# A helical minibinder against an N-acetyltransferase domain

## The starting design

The target was an N-acetyltransferase domain-containing protein from Pseudomonadota, possibly represented by a single domain, and the binder was a 70-residue minibinder. Every structure and outcome here was computed rather than measured, so all statements about binding are predictions.

Target sequence: MSEITIRPIVADDLAGILAVQQACYGEGFLEPGDALASRWARSPAVCLVALHGADVVGYLLSHAWHAWTPPKLHVPLPAPDAADVLWFVHDMAIAPAGRGQRLGEQLYATASASAHAQGLRQSRLVAVQGADVFWRRLGYQPADVDGAALAALRAVYGEDAELMERALP

Starting binder sequence: MRFRSRSRSERRRHLERILRWLQETYAILLKRLVELYSQGDDSNAAAIEAVQARMRRIRAAMREVRRQLR

Predicted complex (target, then binder):
């Protein structure tokens, strides 16, 4: 079978990443380039592509972070913080052409190993639209947040949103 | 699950951070909504509705957080 490659993002991948976003999320939800670039610049070793031959078929964007509140959507990250000891998984998407090969698990395995090598020992993400099933298989559990925090998160991300967390082994 | 109580000042600061996050997200979405309308294309109708629905939820959440800050 054709080779799957998983590696850090380089600038030439950006068009392919945007094509995967379009295929997965549709017209109104593409991320602005500066927002994407700031996350990549913050933590390049944990921002990855999955390639089938020369074609980008998946990606994972993640970065160091410091707060229970997720970063603001659609804008660049603020300046790095000394308390940035948390690995925040921002986005992962697999194009239809990449299905059936467990690319999400492969992207995650590579990114989590890199996050651990950088000294990050705790991870968080926002799961939407039933994605919590996938993340539970990877060892994530709902984070213990109060009602005000959960309601705010769901106002932003949707009524099924869960903030999820995990210790990295 | 363990609940940890916050002091009165810690709870106020926590709610203020939530409110600020909601306010800033609302402002970003309003700018996006203006952009979608200015494109003048009926193909944006689904994106406009999705943004408006999210903005309504955020307004409701901001009202509730303000109530708790009183």
């Amino acid at each position: 079978m054709s080779e799957i490659t998983i590696r850090p993002i380089v600038a030439d991948d950006l068009a392919g990443i945007l094509a995967v976003q379009q295929a997965c999320y549709g017209e109104g939800f593409l991320e602005p380039g500066d927002a994407l670039a700031s996350r990549w610049a913050r933590s390049p070793a944990v921002c990855l592509v999955a390639l089938h031959g020369a074609d980008v078929v998946g990606y994972l964007l993640s970065h160091a972070w410091h707060a229970w509140t997720p970063p603001k959507l659609h804008v660049p990250l603020p300046a790095p913080d000394a308390a940035d000891v948390l690995w925040f998984v921002h986005d992962m998407a697999i194009a239809p052409a990449g299905r059936g090969q467990r690319l999400g698990e492969q992207l995650y395995a590579t990114a989590s190993a890199s996050a651990h090598a950088q000294g990050l020992r705790q991870s968080r993400l926002v799961a939407v639209q039933g994605a919590d099933v996938f993340w539970r298989r990877l060892g994530y559990q709902p984070a213990d947040v109060d009602g005000a925090a959960l309601a705010a998160l769901r106002a932003v991300y949707g009524e099924d949103a869960e903030l999820m967390e995990r210790a990295l082994p | 699950m363990r609940f940890r109580s916050r002091s009165r000042s810690e709870r106020r600061r926590h709610l203020e951070r939530i409110l600020r996050w909601l306010q800033e997200t609302y402002a970003i979405l309003l700018k996006r909504l203006v952009e979608l309308y200015s494109q003048g294309d009926d193909s944006n109708a689904a994106a406009i509705e999705a943004v408006q629905a999210r903005m309504r939820r955020i307004r409701a959440a901001m009202r509730e957080v303000r109530r708790q800050l009183r």

The binder laid two helices against a target helix bearing Ala148, Ala149, Ala152, Ala155 and Val156. From the binder's first helix, His14, Ile18, Trp21, Leu22 and Thr25 covered this surface and part of a neighbouring target loop, while Glu24 and Ile28 met that loop at Lys72 and Val75. From its second helix, Arg54, Arg57 and Ile58 gathered around target Ala155 and Val156. Binder Arg6, in the N-terminal loop, formed a salt bridge with target Asp146.

Each trial was compared with the parent sequence, the best design up to that point. All edits were in the binder.

## The face against the target's helix and loop

Trial 1 combined Arg2Lys, Glu24Phe, Ile28Leu and Arg54Gln, and the modelled interaction weakened. In the parent, Arg2 had grazed target Asp144, Glu24 had paired with Lys72, Ile28 had rested on Val75, and Arg54 had hydrogen-bonded to the Val156 backbone. The variant could not be placed reliably. Phenylalanine cannot replace a salt bridge and glutamine has less reach than arginine, but no single edit could be blamed.

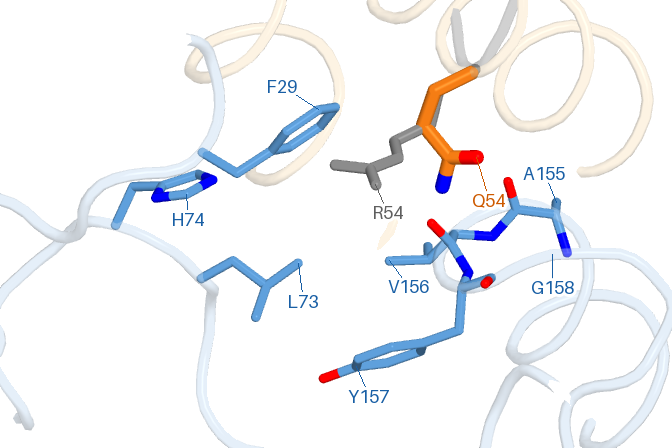
Arg54Gln laid onto the earlier pose near target His74 and Val156, with the old side chain gray, the new one orange and target residues blue. Here and below, any dashes link polar atoms that lie close in one sampled model; the text goes by what most predictions agree on, which may be fewer bonds.

Trial 2 introduced Phe3Tyr, Trp21Tyr, Arg54Lys and Ile58Val, which left the modelled interaction much weaker. Phe3 had only brushed target Asp144, but Trp21 had spanned Pro70, Ala152, Leu153, Val156 and Tyr157, and Arg54 and Ile58 had both leaned on Val156. No dependable pose emerged. Shrinking several side chains around Val156 may have loosened the fit, although their effects were not separated.

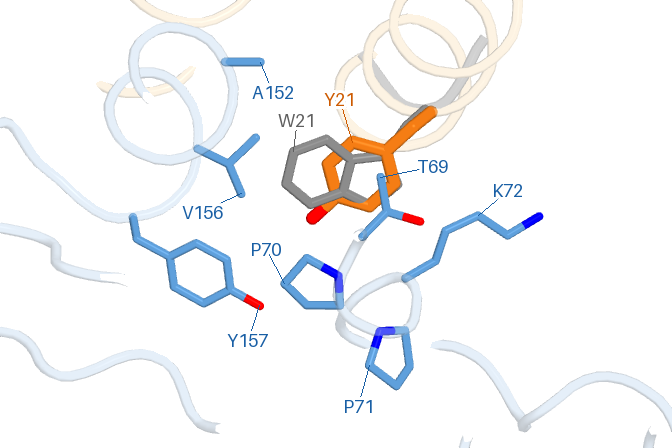
Trp21Tyr laid onto the earlier pose, beside target Pro70, Ala152, Val156 and Tyr157.

With Leu22Ala alone in trial 3, the modelled interaction became weaker. Leucine had reached from the first helix to target Ala152, and the variant's position was uncertain. A methyl group was probably too short to cover so small a target residue. The starting design remained the parent sequence.

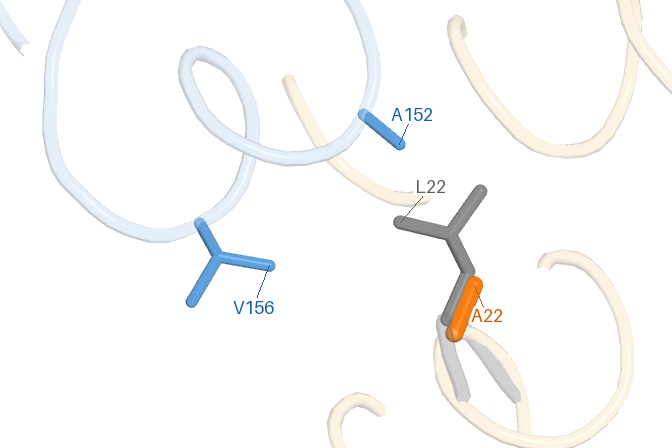
Leu22Ala laid onto the earlier pose, facing target Ala152 and Val156.

## The flanks near target Asp146 and Gly28

Trial 4 made the edit His14Phe, and the modelled interaction grew much stronger. On the first helix, histidine had contacted target Trp68 and hydrogen-bonded to Asp146, whereas phenylalanine lay against Asp146 and Ala149. Elsewhere, binder Arg54 gained a hydrogen bond to the target Gly28 backbone and Arg6 lost its salt bridge. A nonpolar ring, which costs less to remove from water, plausibly suited this alanine-rich surface. The variant became the parent sequence.

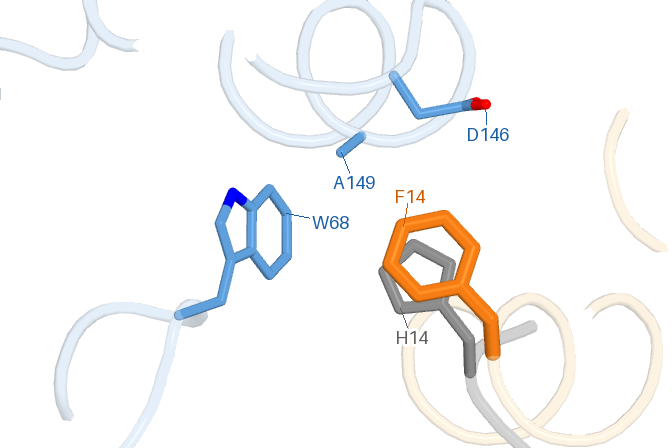
His14Phe beside target Trp68, Asp146 and Ala149.

Arg54Met, in trial 5, left the modelled interaction essentially unchanged and was not kept. From the second helix, arginine had hydrogen-bonded to target His74 and the backbones of Gly28 and Val156. Methionine simply rested against Gly28, while binder Arg6 regained its salt bridge to Asp146. A long, flexible side chain could apparently stand in without those hydrogen bonds, perhaps helped by the restored charge pair.

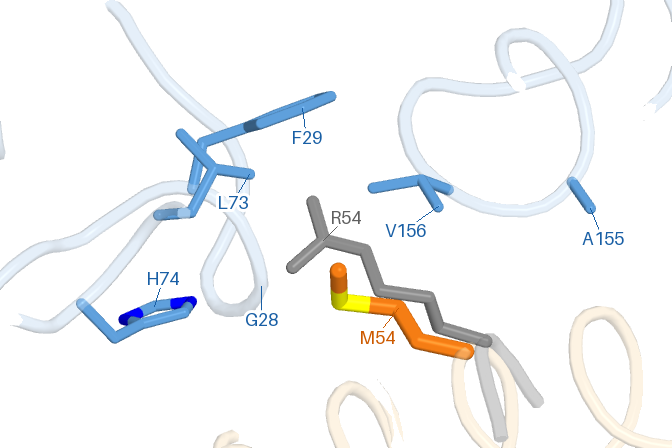
Arg54Met among target Gly28, His74 and Val156.

In trial 6, Ile18Thr sharply weakened the modelled interaction and was discarded. Isoleucine had nestled among target Trp68, Ala148 and Ala149, but threonine only skimmed Trp68, Ala148 and Ala152. Both side chains branch close to the backbone, so the loss probably came from threonine's smaller size and its hydroxyl in a nonpolar setting.

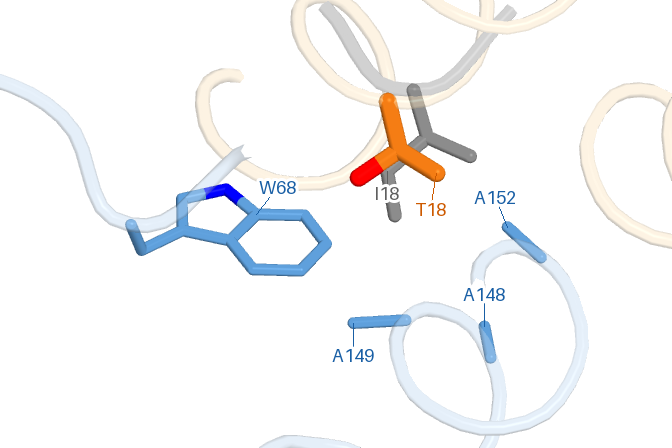
Ile18Thr near target Trp68, Ala148, Ala149 and Ala152.

Trial 7, Arg11Lys, made little difference to the modelled interaction, and the parent sequence stood. In that parent, Arg11 on the first helix had formed a salt bridge with target Asp146. Lysine kept the charge but made no lasting contact, which suggested that this pairing contributed little.

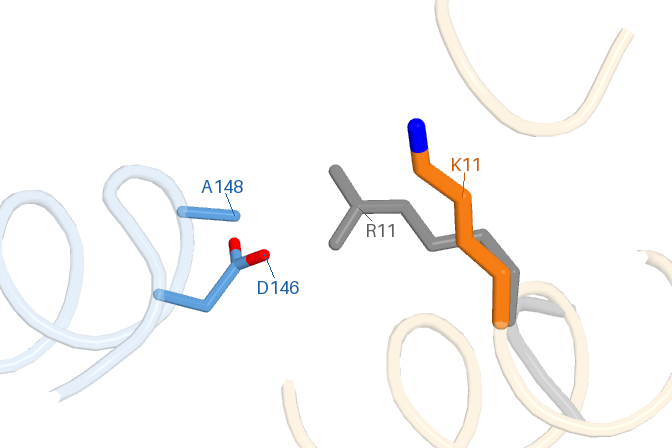
Arg11Lys near target Asp146 and Ala148.

## Around target Ala152, Val156 and His74

The edit in trial 8 was Leu22Asn, and the modelled interaction was far weaker. Asparagine still met target Ala152 and added a hydrogen bond to its backbone. Binder Ile18 and Ala61 also picked up contact with Ala152, and Val65 with Ala148, but Phe14 left Asp146 and Trp21 left Ala152. The polar amide seemed to disturb the surrounding packing by more than its hydrogen bond repaid. Together with Leu22Ala, this pointed to a need for nonpolar bulk.

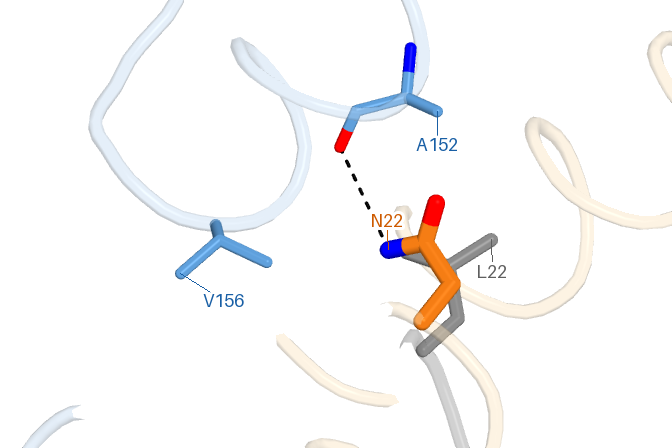
Leu22Asn facing target Ala152 and Val156.

Arg54Leu followed in trial 9 and greatly weakened the modelled interaction. Leucine could not reproduce arginine's hydrogen bonds to target Gly28, His74 and Val156, and the complex could not be modelled with confidence. Because methionine had been tolerated without those bonds, leucine's shorter, branched shape was the likelier cause.

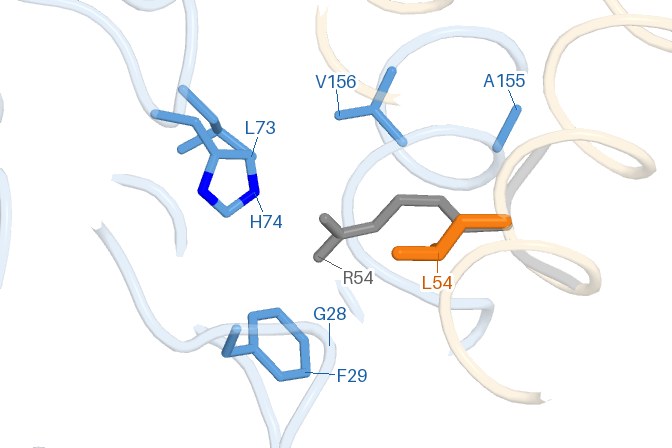
Arg54Leu laid onto the earlier pose, among target Gly28, His74 and Val156.

In trial 10, Thr25Phe gave a weaker modelled interaction. Threonine on the first helix had sat against target Val156, and phenylalanine kept that contact while extending to Leu73. The added contact did not explain the decline, although the ring may have crowded the space between the target's helix and loop. None of these three variants replaced the parent sequence.

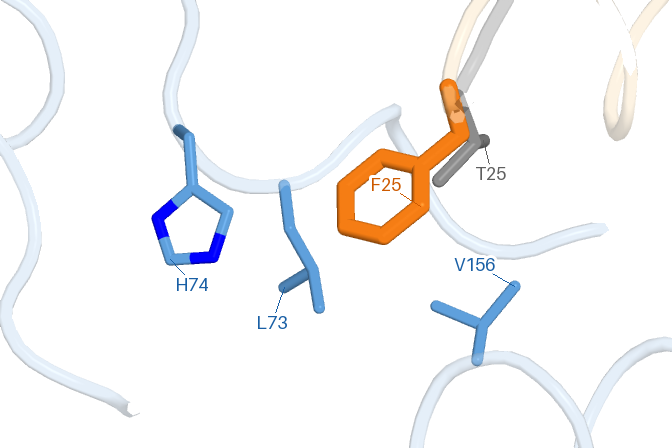
Thr25Phe near target Leu73, His74 and Val156.

Trial 11 tested Leu29Ala, and the modelled interaction became stronger. Leucine, further along the first helix, had only glanced off target His74, and alanine made no persistent contact. The contacts did not account for the gain; alanine's strong preference for helices or relief of crowding were possible reasons. This edit joined His14Phe in the parent sequence.

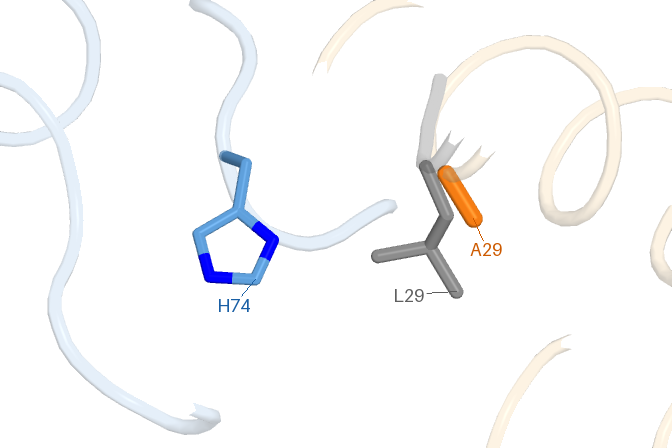
Leu29Ala near target His74.

Trp21Tyr, made alone in trial 12, weakened the modelled interaction severely and was dropped. Tryptophan had bridged target Thr69 and Pro70 in the loop and Ala152, Leu153 and Val156 in the helix, with a hydrogen bond to the Pro70 backbone. The variant had no trustworthy placement. Tyrosine's single ring probably could not fill the space occupied by the indole, and this edit alone might have accounted for trial 2.

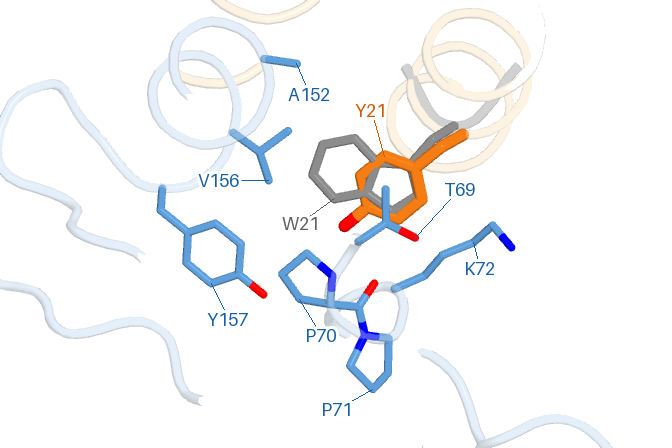
Trp21Tyr laid onto the earlier pose, among target Thr69, Pro70, Ala152 and Val156.

## The rim and the central groove

Trial 13 brought together Phe3Ser, Glu24Asp, Lys31Arg and Ala46Gly, and the modelled interaction held about level. Aspartate preserved the contact and salt bridge with target Lys72, suggesting that a shorter acid could serve there. Serine gave up the phenylalanine's contact with target Asp144, while Arg31 and Gly46 came lightly against target Val75 and Glu27, respectively. Small effects may have cancelled, and the edits were not carried forward.

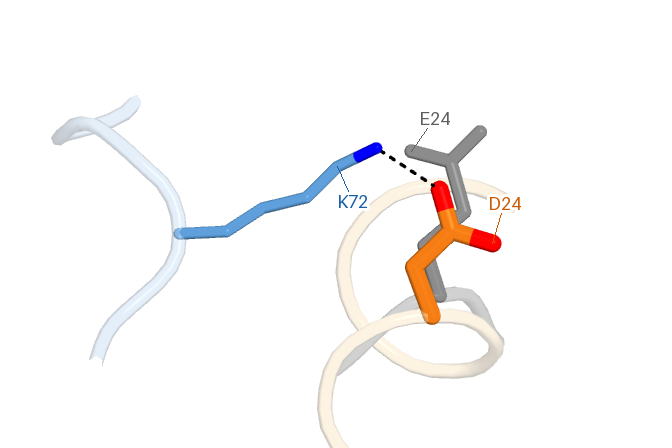
Glu24Asp beside target Lys72.

Arg2Val, Phe3Leu, Arg54Met and Arg57Lys made up trial 14, in which the modelled interaction became much weaker. Arg2 had lacked a regular partner and Phe3 had lain against target Asp144. On the second helix, Arg54 had hydrogen-bonded to the target backbone at Gly28 and Val156, and Arg57 at Ala155. The variant's binding mode was unresolved. Arg54Met had been neutral in an earlier parent, so losing both arginines may have mattered, though the loop edits could not be excluded.

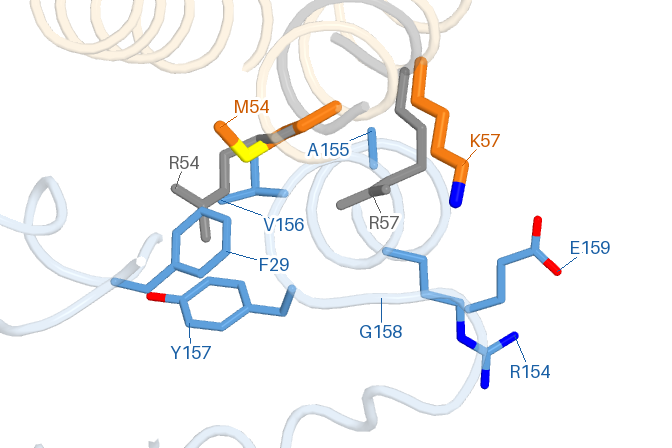
Arg54Met and Arg57Lys near target Phe29, Ala155, Val156 and Tyr157.

In trial 15, Arg54Asp caused a large weakening of the modelled interaction. Arginine's bonds to the target Gly28 and Val156 backbones gave way to a faint contact with Ala155. Aspartate is short and cannot donate hydrogen bonds to backbone carbonyls, and its negative charge probably sat poorly near the end of the target helix. The parent sequence was retained.

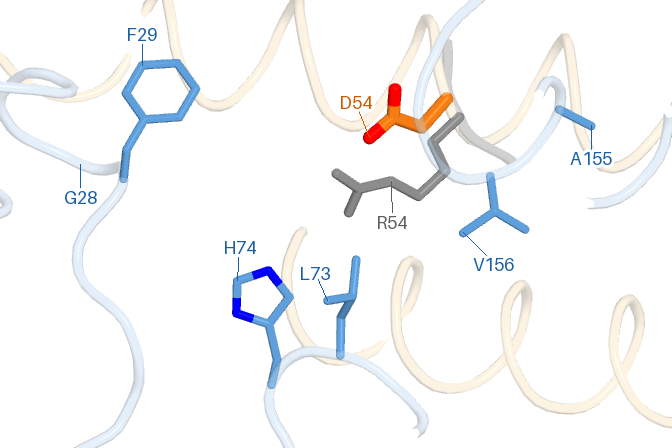
Arg54Asp among target Gly28, Ala155 and Val156.

Trial 16 combined Arg2Ser, Ala46Gly, Ala47Arg and Val51Leu, and the modelled interaction strengthened. On the second helix, Ala47 had already rested against target Glu27, and arginine kept that contact while adding a salt bridge. Gly46 and Leu51 made marginal new contacts with target Glu27 and His74, respectively, and position 2 stayed unengaged. The charge pair was a plausible source of the gain, but it was not tested alone. All four edits entered the parent sequence.

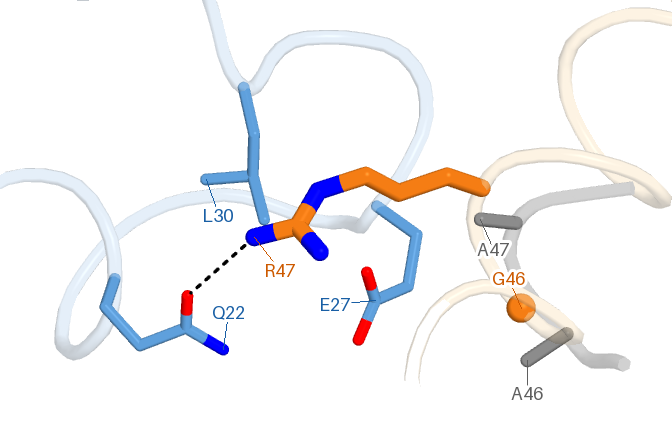
Ala47Arg and Ala46Gly near target Gln22, Glu27 and Leu30.

With Trp21Ser in trial 17, the modelled interaction was again far weaker, and the edit was rejected. Tryptophan had lain among target Thr69, Pro70, Ala152, Leu153 and Val156, and the serine variant could not be positioned with any certainty. As with tyrosine, the likely cause was a failure to fill this largely nonpolar groove.

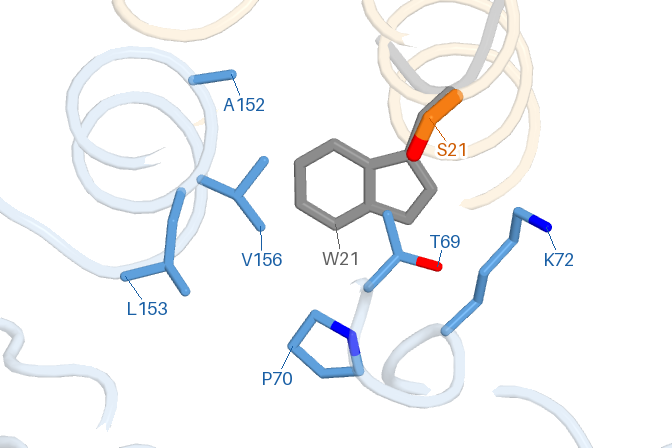
Trp21Ser laid onto the earlier pose, among target Thr69, Pro70, Ala152, Leu153 and Val156.

## The resulting interface

The best design came from trial 16 and carried Arg2Ser, His14Phe, Leu29Ala, Ala46Gly, Ala47Arg and Val51Leu. Its modelled interaction was much stronger than that of the starting design, and its interface was predicted with confidence.

Final binder sequence: MSFRSRSRSERRRFLERILRWLQETYAIALKRLVELYSQGDDSNAGRIEALQARMRRIRAAMREVRRQLR

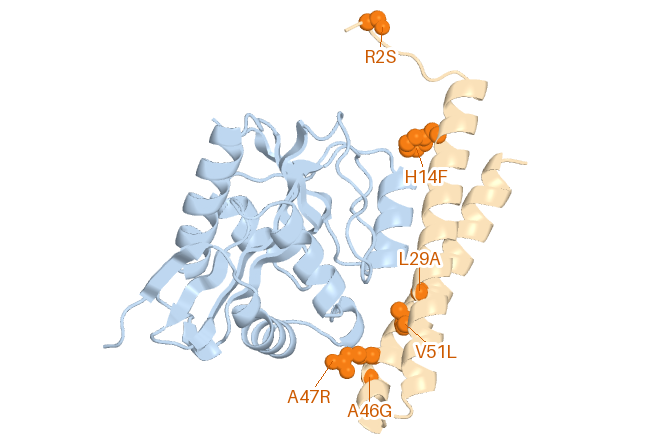
The final complex, with the target pale blue, the binder pale orange and side chains that differ from the start as orange spheres.

The predictions favoured a nonpolar strip on the binder's first helix, laid along the target's alanine-rich helix. It called for tryptophan at position 21, between target Pro70 and Val156, sizeable aliphatic side chains at 18 and 22, and phenylalanine over histidine at 14. Smaller side chains were preferred nearby, with threonine over phenylalanine at 25 and alanine over leucine at 29.

On the second helix, the predictions favoured a long, unbranched side chain at 54, where arginine reached the target backbone and methionine was tolerated as a single edit. Arg57 and Ile58 beside target Ala155, an acid at 24 facing target Lys72, and arginine at 47 facing target Glu27 all featured in the best design, though none was tested in isolation. The changes to avoid, by these predictions, were smaller or more polar residues at 18, 21 and 22, a bulky ring at 25, and leucine or aspartate at 54.